# Reading a nanobody's interface with a halobacterial integrase

A tyrosine stands among charged side chains on a helical face of our target, a site-specific integrase from Halobacteria. We compare variants of a nanobody directed at that face. Every structure and binding outcome here is computed rather than measured.

Target sequence: MGVYKQLADVPESDRLETYAAEYEGQDTWTEFLEMYLFERYNSDRFKEDARRAGRYWKAHMETCGRHHALATPEDVETWMAALLDRVQVKTAYNSYWVRVERFYWWLQWHTDHPHVYHPPLIAAAAGGAAGTVWEEKISRGRDTDNA

Starting nanobody: EVQLVESGGGLVQAGGSLRLFCAASGFTSRLYLTAWLRQAPGKRREWVADIILGRMTFYADSVKDRFTISRDNAKNTVSLQMNSLKPEDTAIYFCARTRGLIPAHPPDDEGAYDYWGQGTQVTVSS

Structure prediction before any mutation:
Amino acid sequence: MGVYKQLADVPESDRLETYAAEYEGQDTWTEFLEMYLFERYNSDRFKEDARRAGRYWKAHMETCGRHHALATPEDVETWMAALLDRVQVKTAYNSYWVRVERFYWWLQWHTDHPHVYHPPLIAAAAGGAAGTVWEEKISRGRDTDNA
Amino acid sequence: EVQLVESGGGLVQAGGSLRLFCAASGFTSRLYLTAWLRQAPGKRREWVADIILGRMTFYADSVKDRFTISRDNAKNTVSLQMNSLKPEDTAIYFCARTRGLIPAHPPDDEGAYDYWGQGTQVTVSS
């Protein structure tokens, strides 16, 4: 596992912010798409949607002053809040959350990346906009409990 | 009163170049995504290029390495330099802009952008 559930439990030397120099100029989103995602899903529409999610995630992270692979949980929260101001929860989940969640999951699983925590999941656990979007995932997995 | 106005369209021979301009007026915030889209006769509208925060540029595969989107800091204009033009580039070109950095809908939907220009015709003869 090697997954911290709270940022406060992560040693300072393992905080993603410390890896900025290693990631400068790298297109880690395209690496994720080509090495993982497009091997599993390759329709033209899927690829177009995944590239689009990456463009908007990178643009958001630029305003945060951090590389798109090195987000803080607060960076994810502010992005989800911005999304919910413009789109419905289902769209925020289906078009954006799912792909960024999988991106960080892939980074944690990938042996060449130093990711020992998952910023989207930490943001969701704190509640807020990220928590709201993540509850859409949970409600989809529960057929009868909410009926 | 918010407006986007395209200019620079026209008729050009295949292999030629053309530069489109998107002039923006009435905008009070500078946090925008500006896109170029095009629509050929009988075809659905397609996304061509984005410029985000005035500097992050992205291109559709069909125009990559031939088209360049850029922003003129002094004039609040976004331009699209189109080189090595082909007959299949013939279309009405639209400039569009979102409020914020995320379109409201998928980029090929009219609802994806908050502001649209009227379009400028580009015709590439063979």

Numbering is sequential along each chain, with no antibody scheme. All edits are to the binder, and the starting design is the first running best.

## Round 1: Asp114→Gln

Q: What consequence does Asp114→Gln, in CDR3, have for binding?

A: Predicted binding becomes weaker. Asp114 forms a salt bridge with target Arg86. Glutamine can hydrogen-bond but has no charge, and the variant finds no reliable binding position, probably for want of that pairing.

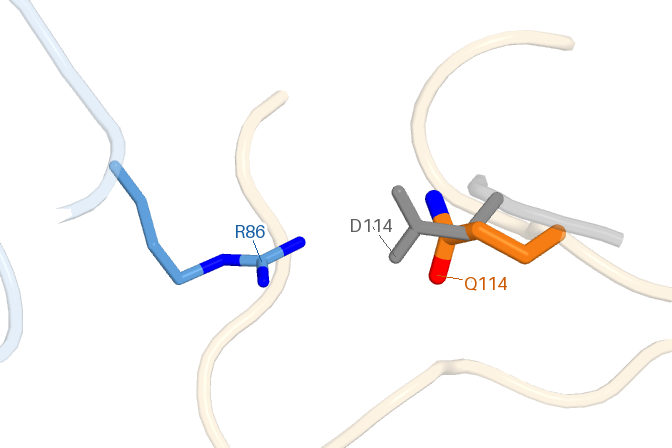
Asp114→Gln near target Arg86, with the old side chain gray, the new one orange and the target blue. Each close-up shows one of several predicted models, with close polar atoms joined by dashes; the text goes by what most predictions agree on, which may be fewer bonds.

## Round 2: Ile102→Val

Q: Suppose someone swaps in Ile102→Val in CDR3. Is that an upgrade?

A: No, the prediction is more of a wash. Isoleucine rests against target Tyr56, Trp79 and Leu83, and the shorter valine against target Leu83 and Arg86. Both make a backbone hydrogen bond to that arginine, so a smaller hydrophobic group apparently suffices. The running best keeps isoleucine.

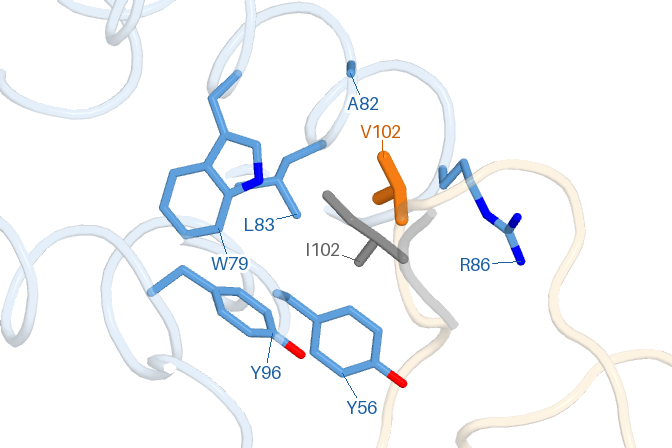
Ile102→Val among target Tyr56, Trp79, Leu83 and Arg86.

## Round 3: Asp50→Tyr

Q: Evaluate Asp50→Tyr in CDR2: better binder, worse binder, or equivalent?

A: A worse binder, as modelled. Asp50 forms a salt bridge with target Arg55, whereas the tyrosine variant cannot be placed with confidence. Lost charge or added bulk could be responsible.

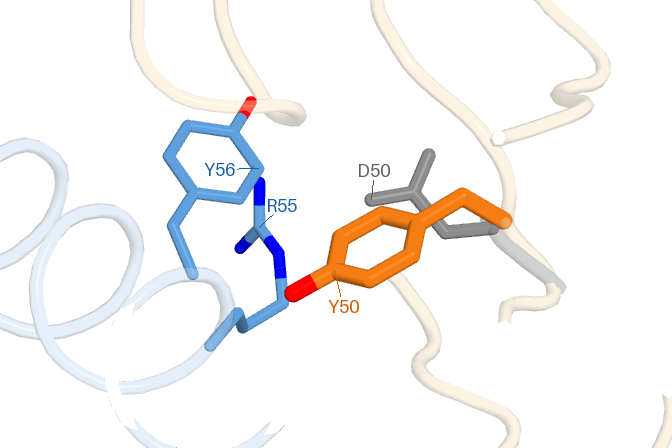
Asp50→Tyr, laid onto the earlier design's pose, near target Arg55 and Tyr56.

## Round 4: Ile52→Glu

Q: Could Ile52→Glu, in CDR2, give the binder a tighter hold?

A: No, a looser hold is predicted. Ile52 lies against target Ala59, and with glutamate no dependable arrangement emerges. Alanine's methyl group likely offers nothing to compensate a charge drawn out of water.

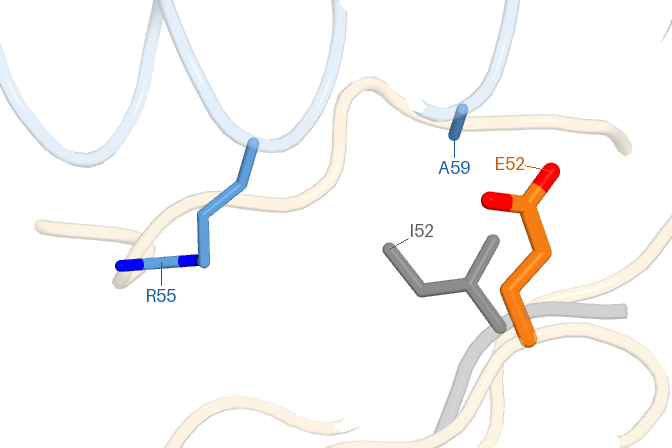
Ile52→Glu, laid onto the earlier design's pose, near target Arg55 and Ala59.

## Round 5: Pro107→Leu

Q: Tell me, does Pro107→Leu in CDR3 compromise binding?

A: No, predicted binding is intact. Proline leans on target Arg52, while leucine makes a backbone hydrogen bond to target Arg45. Binder Asp61 gains a salt bridge to target Arg51, and binder Phe58 and Pro106 meet target Lys58 and Tyr96, respectively. These contacts bring no clear advantage, so proline stays.

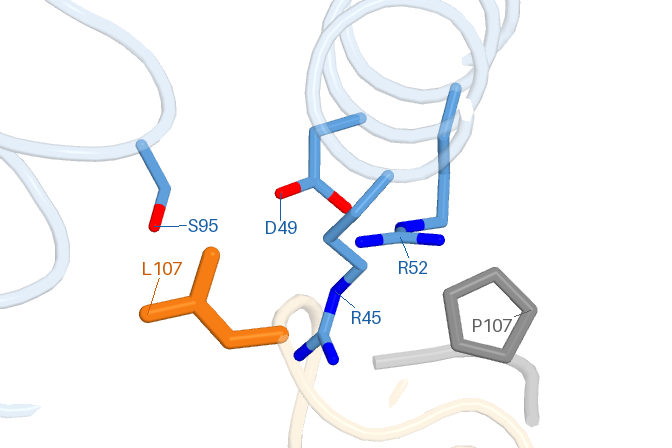
Pro107→Leu, with the old binder laid onto the new pose, near target Arg45, Asp49, Arg52 and Ser95.

## Round 6: Asp114→Ser

Q: What does Asp114→Ser do to binding?

A: Binding is expected to weaken. The salt bridge to target Arg86 gives way to an uncertain placement. A small, neutral hydroxyl seems no substitute for a carboxylate.

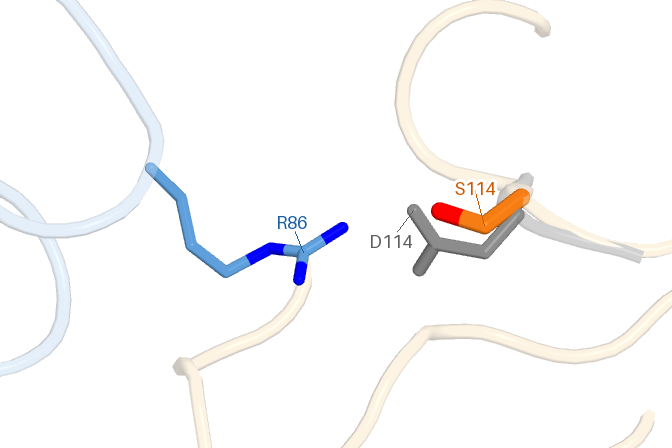
Asp114→Ser, laid onto the earlier design's pose, beside target Arg86.

## Round 7: Leu101→Met

Q: Suppose we make Leu101→Met in CDR3. Would that be an upgrade?

A: No, it computes as a wash. Leucine touches target Ala59, and methionine reaches target Thr63 instead. One nonpolar contact seems to replace another, and the running best retains leucine.

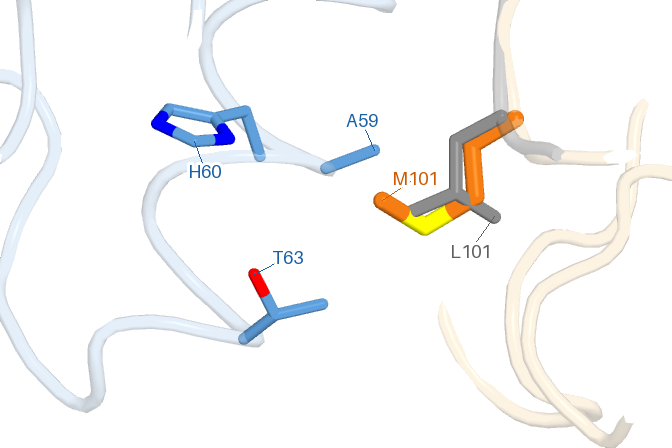
Leu101→Met near target Ala59, His60 and Thr63.

## Round 8: Asp50→Leu

Q: Evaluate Asp50→Leu: better, worse, or equivalent?

A: A worse binder is predicted. Leucine cannot reproduce the salt bridge to target Arg55, and the complex has no trustworthy geometry. Because leucine is much nearer aspartate's size than tyrosine is, lost charge is the likelier explanation for both results.

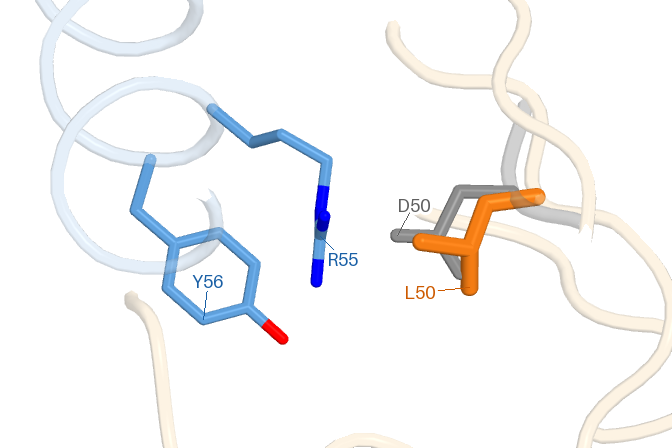
Asp50→Leu beside target Arg55 and Tyr56.

## Round 9: Asp114→Tyr

Q: Could Asp114→Tyr tighten the hold on the target?

A: No, the modelled hold is looser, with no convincing binding position. Three neutral replacements of different sizes now agree, suggesting that the negative charge facing target Arg86 is what matters.

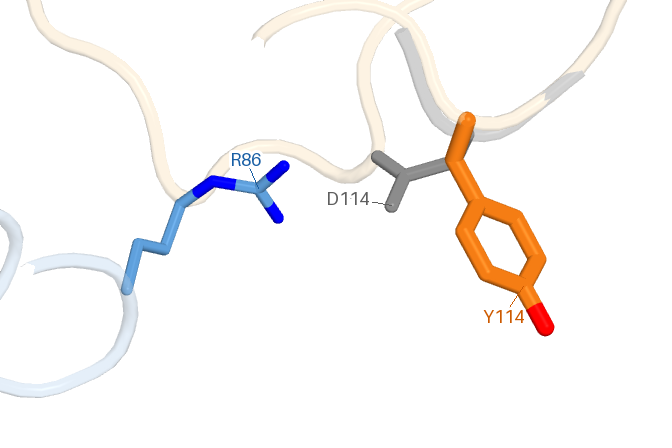
Asp114→Tyr, laid onto the earlier design's pose, near target Arg86.

## Round 10: Thr98→Glu

Q: Can you tell me if Thr98→Glu, in CDR3, compromises binding?

A: Yes, predicted binding is compromised. Thr98 has no consistent contact with the target, and the variant's placement is unreliable, so the contacts do not explain the loss. The starting design remains the running best.

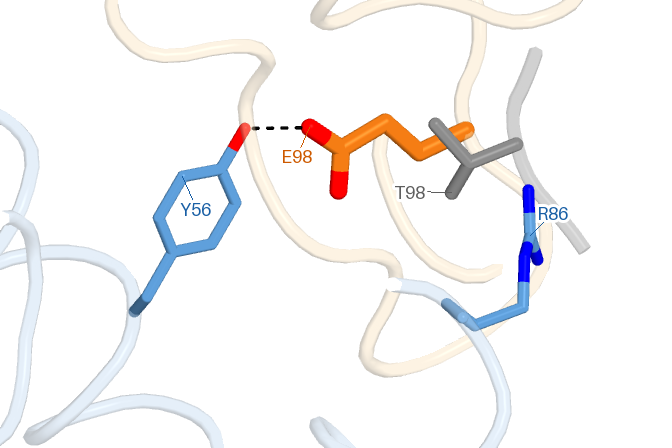
Thr98→Glu with target Tyr56 and Arg86.

## Round 11: Met56→Tyr

Q: What consequence does Met56→Tyr, in CDR2, have for binding?

A: Predicted binding becomes much stronger, making this the running best. Methionine lies across target Lys58, Ala59 and Glu62. Tyrosine keeps those contacts, reaches target Arg55 and hydrogen-bonds to target Glu62. A broad ring with a polar tip plausibly suits this partly charged helix.

Nearby, binder Ile52 and Phe58 pick up target Arg55 and Arg51, respectively. Binder Leu53 trades target Thr63 for Ala59, and binder Trp47 leaves target Arg55.

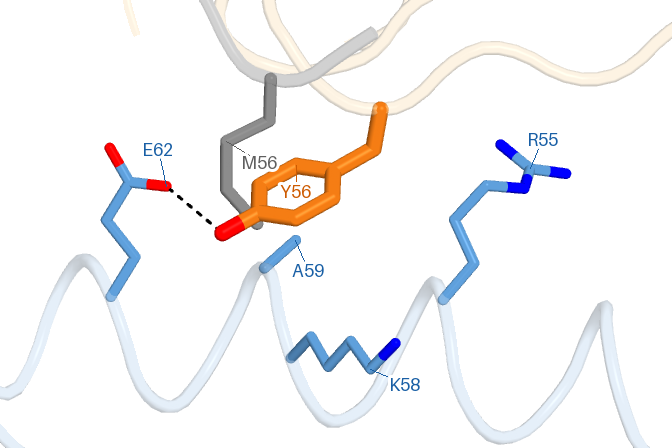
Met56→Tyr among target Arg55, Lys58, Ala59 and Glu62.

## Round 12: Phe58→Ala

Q: Suppose someone swaps in Phe58→Ala in CDR2. Is that an upgrade?

A: Yes, a large predicted upgrade, which joins the running best. Phenylalanine presses against target Glu48, Arg51, Arg52 and Arg55. Alanine touches only target Arg55, which binder Ile52 now releases. Fewer contacts can be better: the bulky nonpolar ring may have been crowding charged side chains that prefer water.

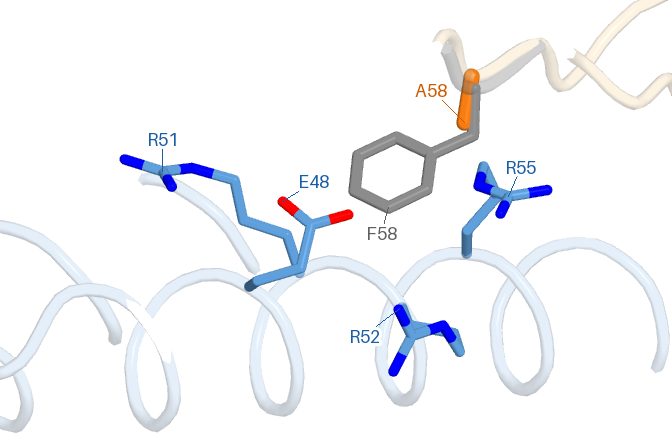
Phe58→Ala near target Glu48, Arg51, Arg52 and Arg55.

## Round 13: His105→Gly

Q: Evaluate His105→Gly in CDR3: better binder, worse binder, or equivalent?

A: A better binder by prediction, and the edit is carried forward. Neither residue keeps steady contact with the target, though binder Leu33 in CDR1 now meets target Tyr56, as it does in the starting design. Glycine may let the loop settle more comfortably, but the contacts cannot establish that.

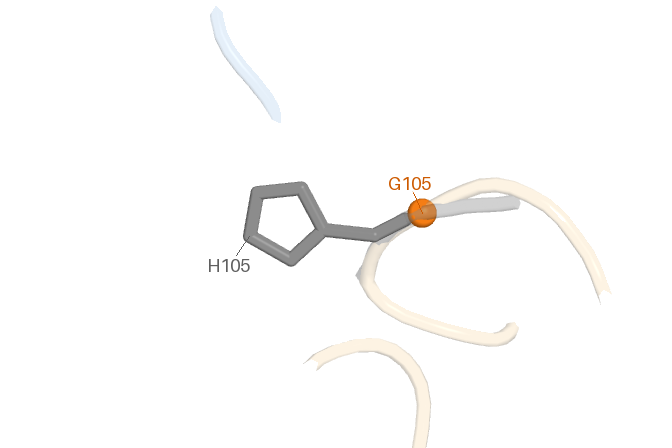
His105→Gly, with no target residue close enough to draw.

## Round 14: Ile102→Asp

Q: Could Ile102→Asp give the binder a tighter hold?

A: No, the predicted hold is far looser, so isoleucine stays. Aspartate still touches target Tyr56 and keeps the backbone hydrogen bond to target Arg86. It even adds a salt bridge to that arginine and a contact with target Tyr96. However, it loses target Trp79 and Leu83, while binder Leu33 leaves target Tyr56. Since valine is tolerated, putting a charge in this hydrophobic patch probably costs more than the bridge repays.

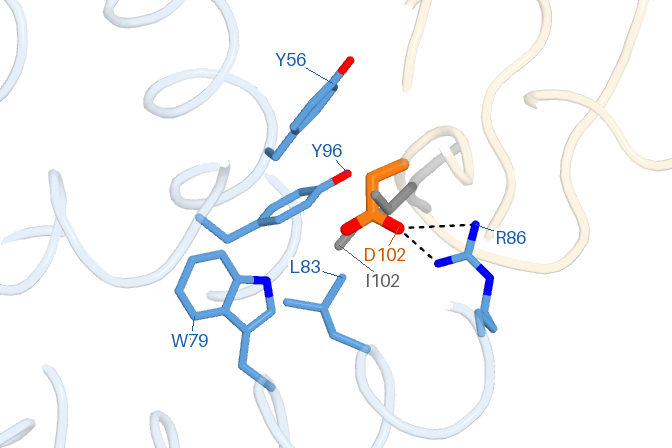
Ile102→Asp among target Tyr56, Trp79, Leu83, Arg86 and Tyr96.

## Round 15: Pro103→Ala

Q: Tell me, does Pro103→Ala in CDR3 compromise binding?

A: No, computed binding is intact. Proline's packing against target Tyr56 becomes a backbone hydrogen bond to the same residue, while binder Ile102 trades packing against target Trp79 for Arg86. The changes appear to balance, and the running best keeps proline.

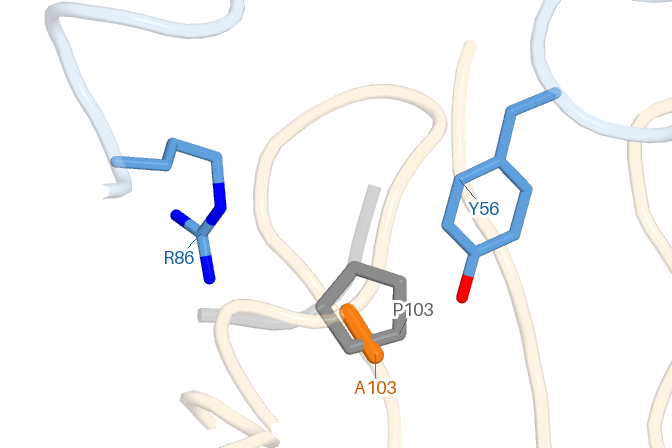
Pro103→Ala near target Tyr56 and Arg86.

## What this target wants

The overall best carries Met56→Tyr, Phe58→Ala and His105→Gly. It is predicted to bind far better than the starting design, with a confidently modelled interface.

Final nanobody: EVQLVESGGGLVQAGGSLRLFCAASGFTSRLYLTAWLRQAPGKRREWVADIILGRYTAYADSVKDRFTISRDNAKNTVSLQMNSLKPEDTAIYFCARTRGLIPAGPPDDEGAYDYWGQGTQVTVSS

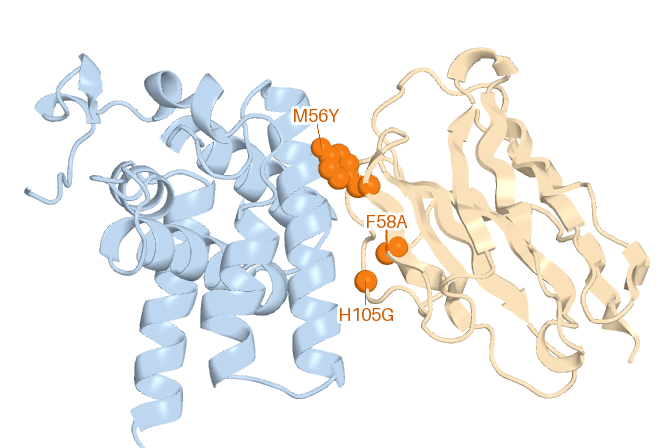
The final complex, with the target pale blue, the binder pale orange and side chains that differ from the start as orange spheres.

The predictions favor aspartates at binder positions 50 and 114, paired with target Arg55 and Arg86, respectively. Every neutral replacement tried there fares worse. They also favor hydrophobic side chains at binder 52, against target Ala59, and binder 102, near target Tyr56, Trp79 and Leu83.

Elsewhere on the binder, they prefer tyrosine at 56, covering the helix and hydrogen-bonding to target Glu62, a small side chain at 58 beside target Arg55, and glycine at 105. Binder positions 101, 103 and 107 tolerate the nonpolar alternatives tried.

They argue against new negative charges at binder 52, 98 or 102, even with target arginines nearby, and against a bulky nonpolar ring at binder 58.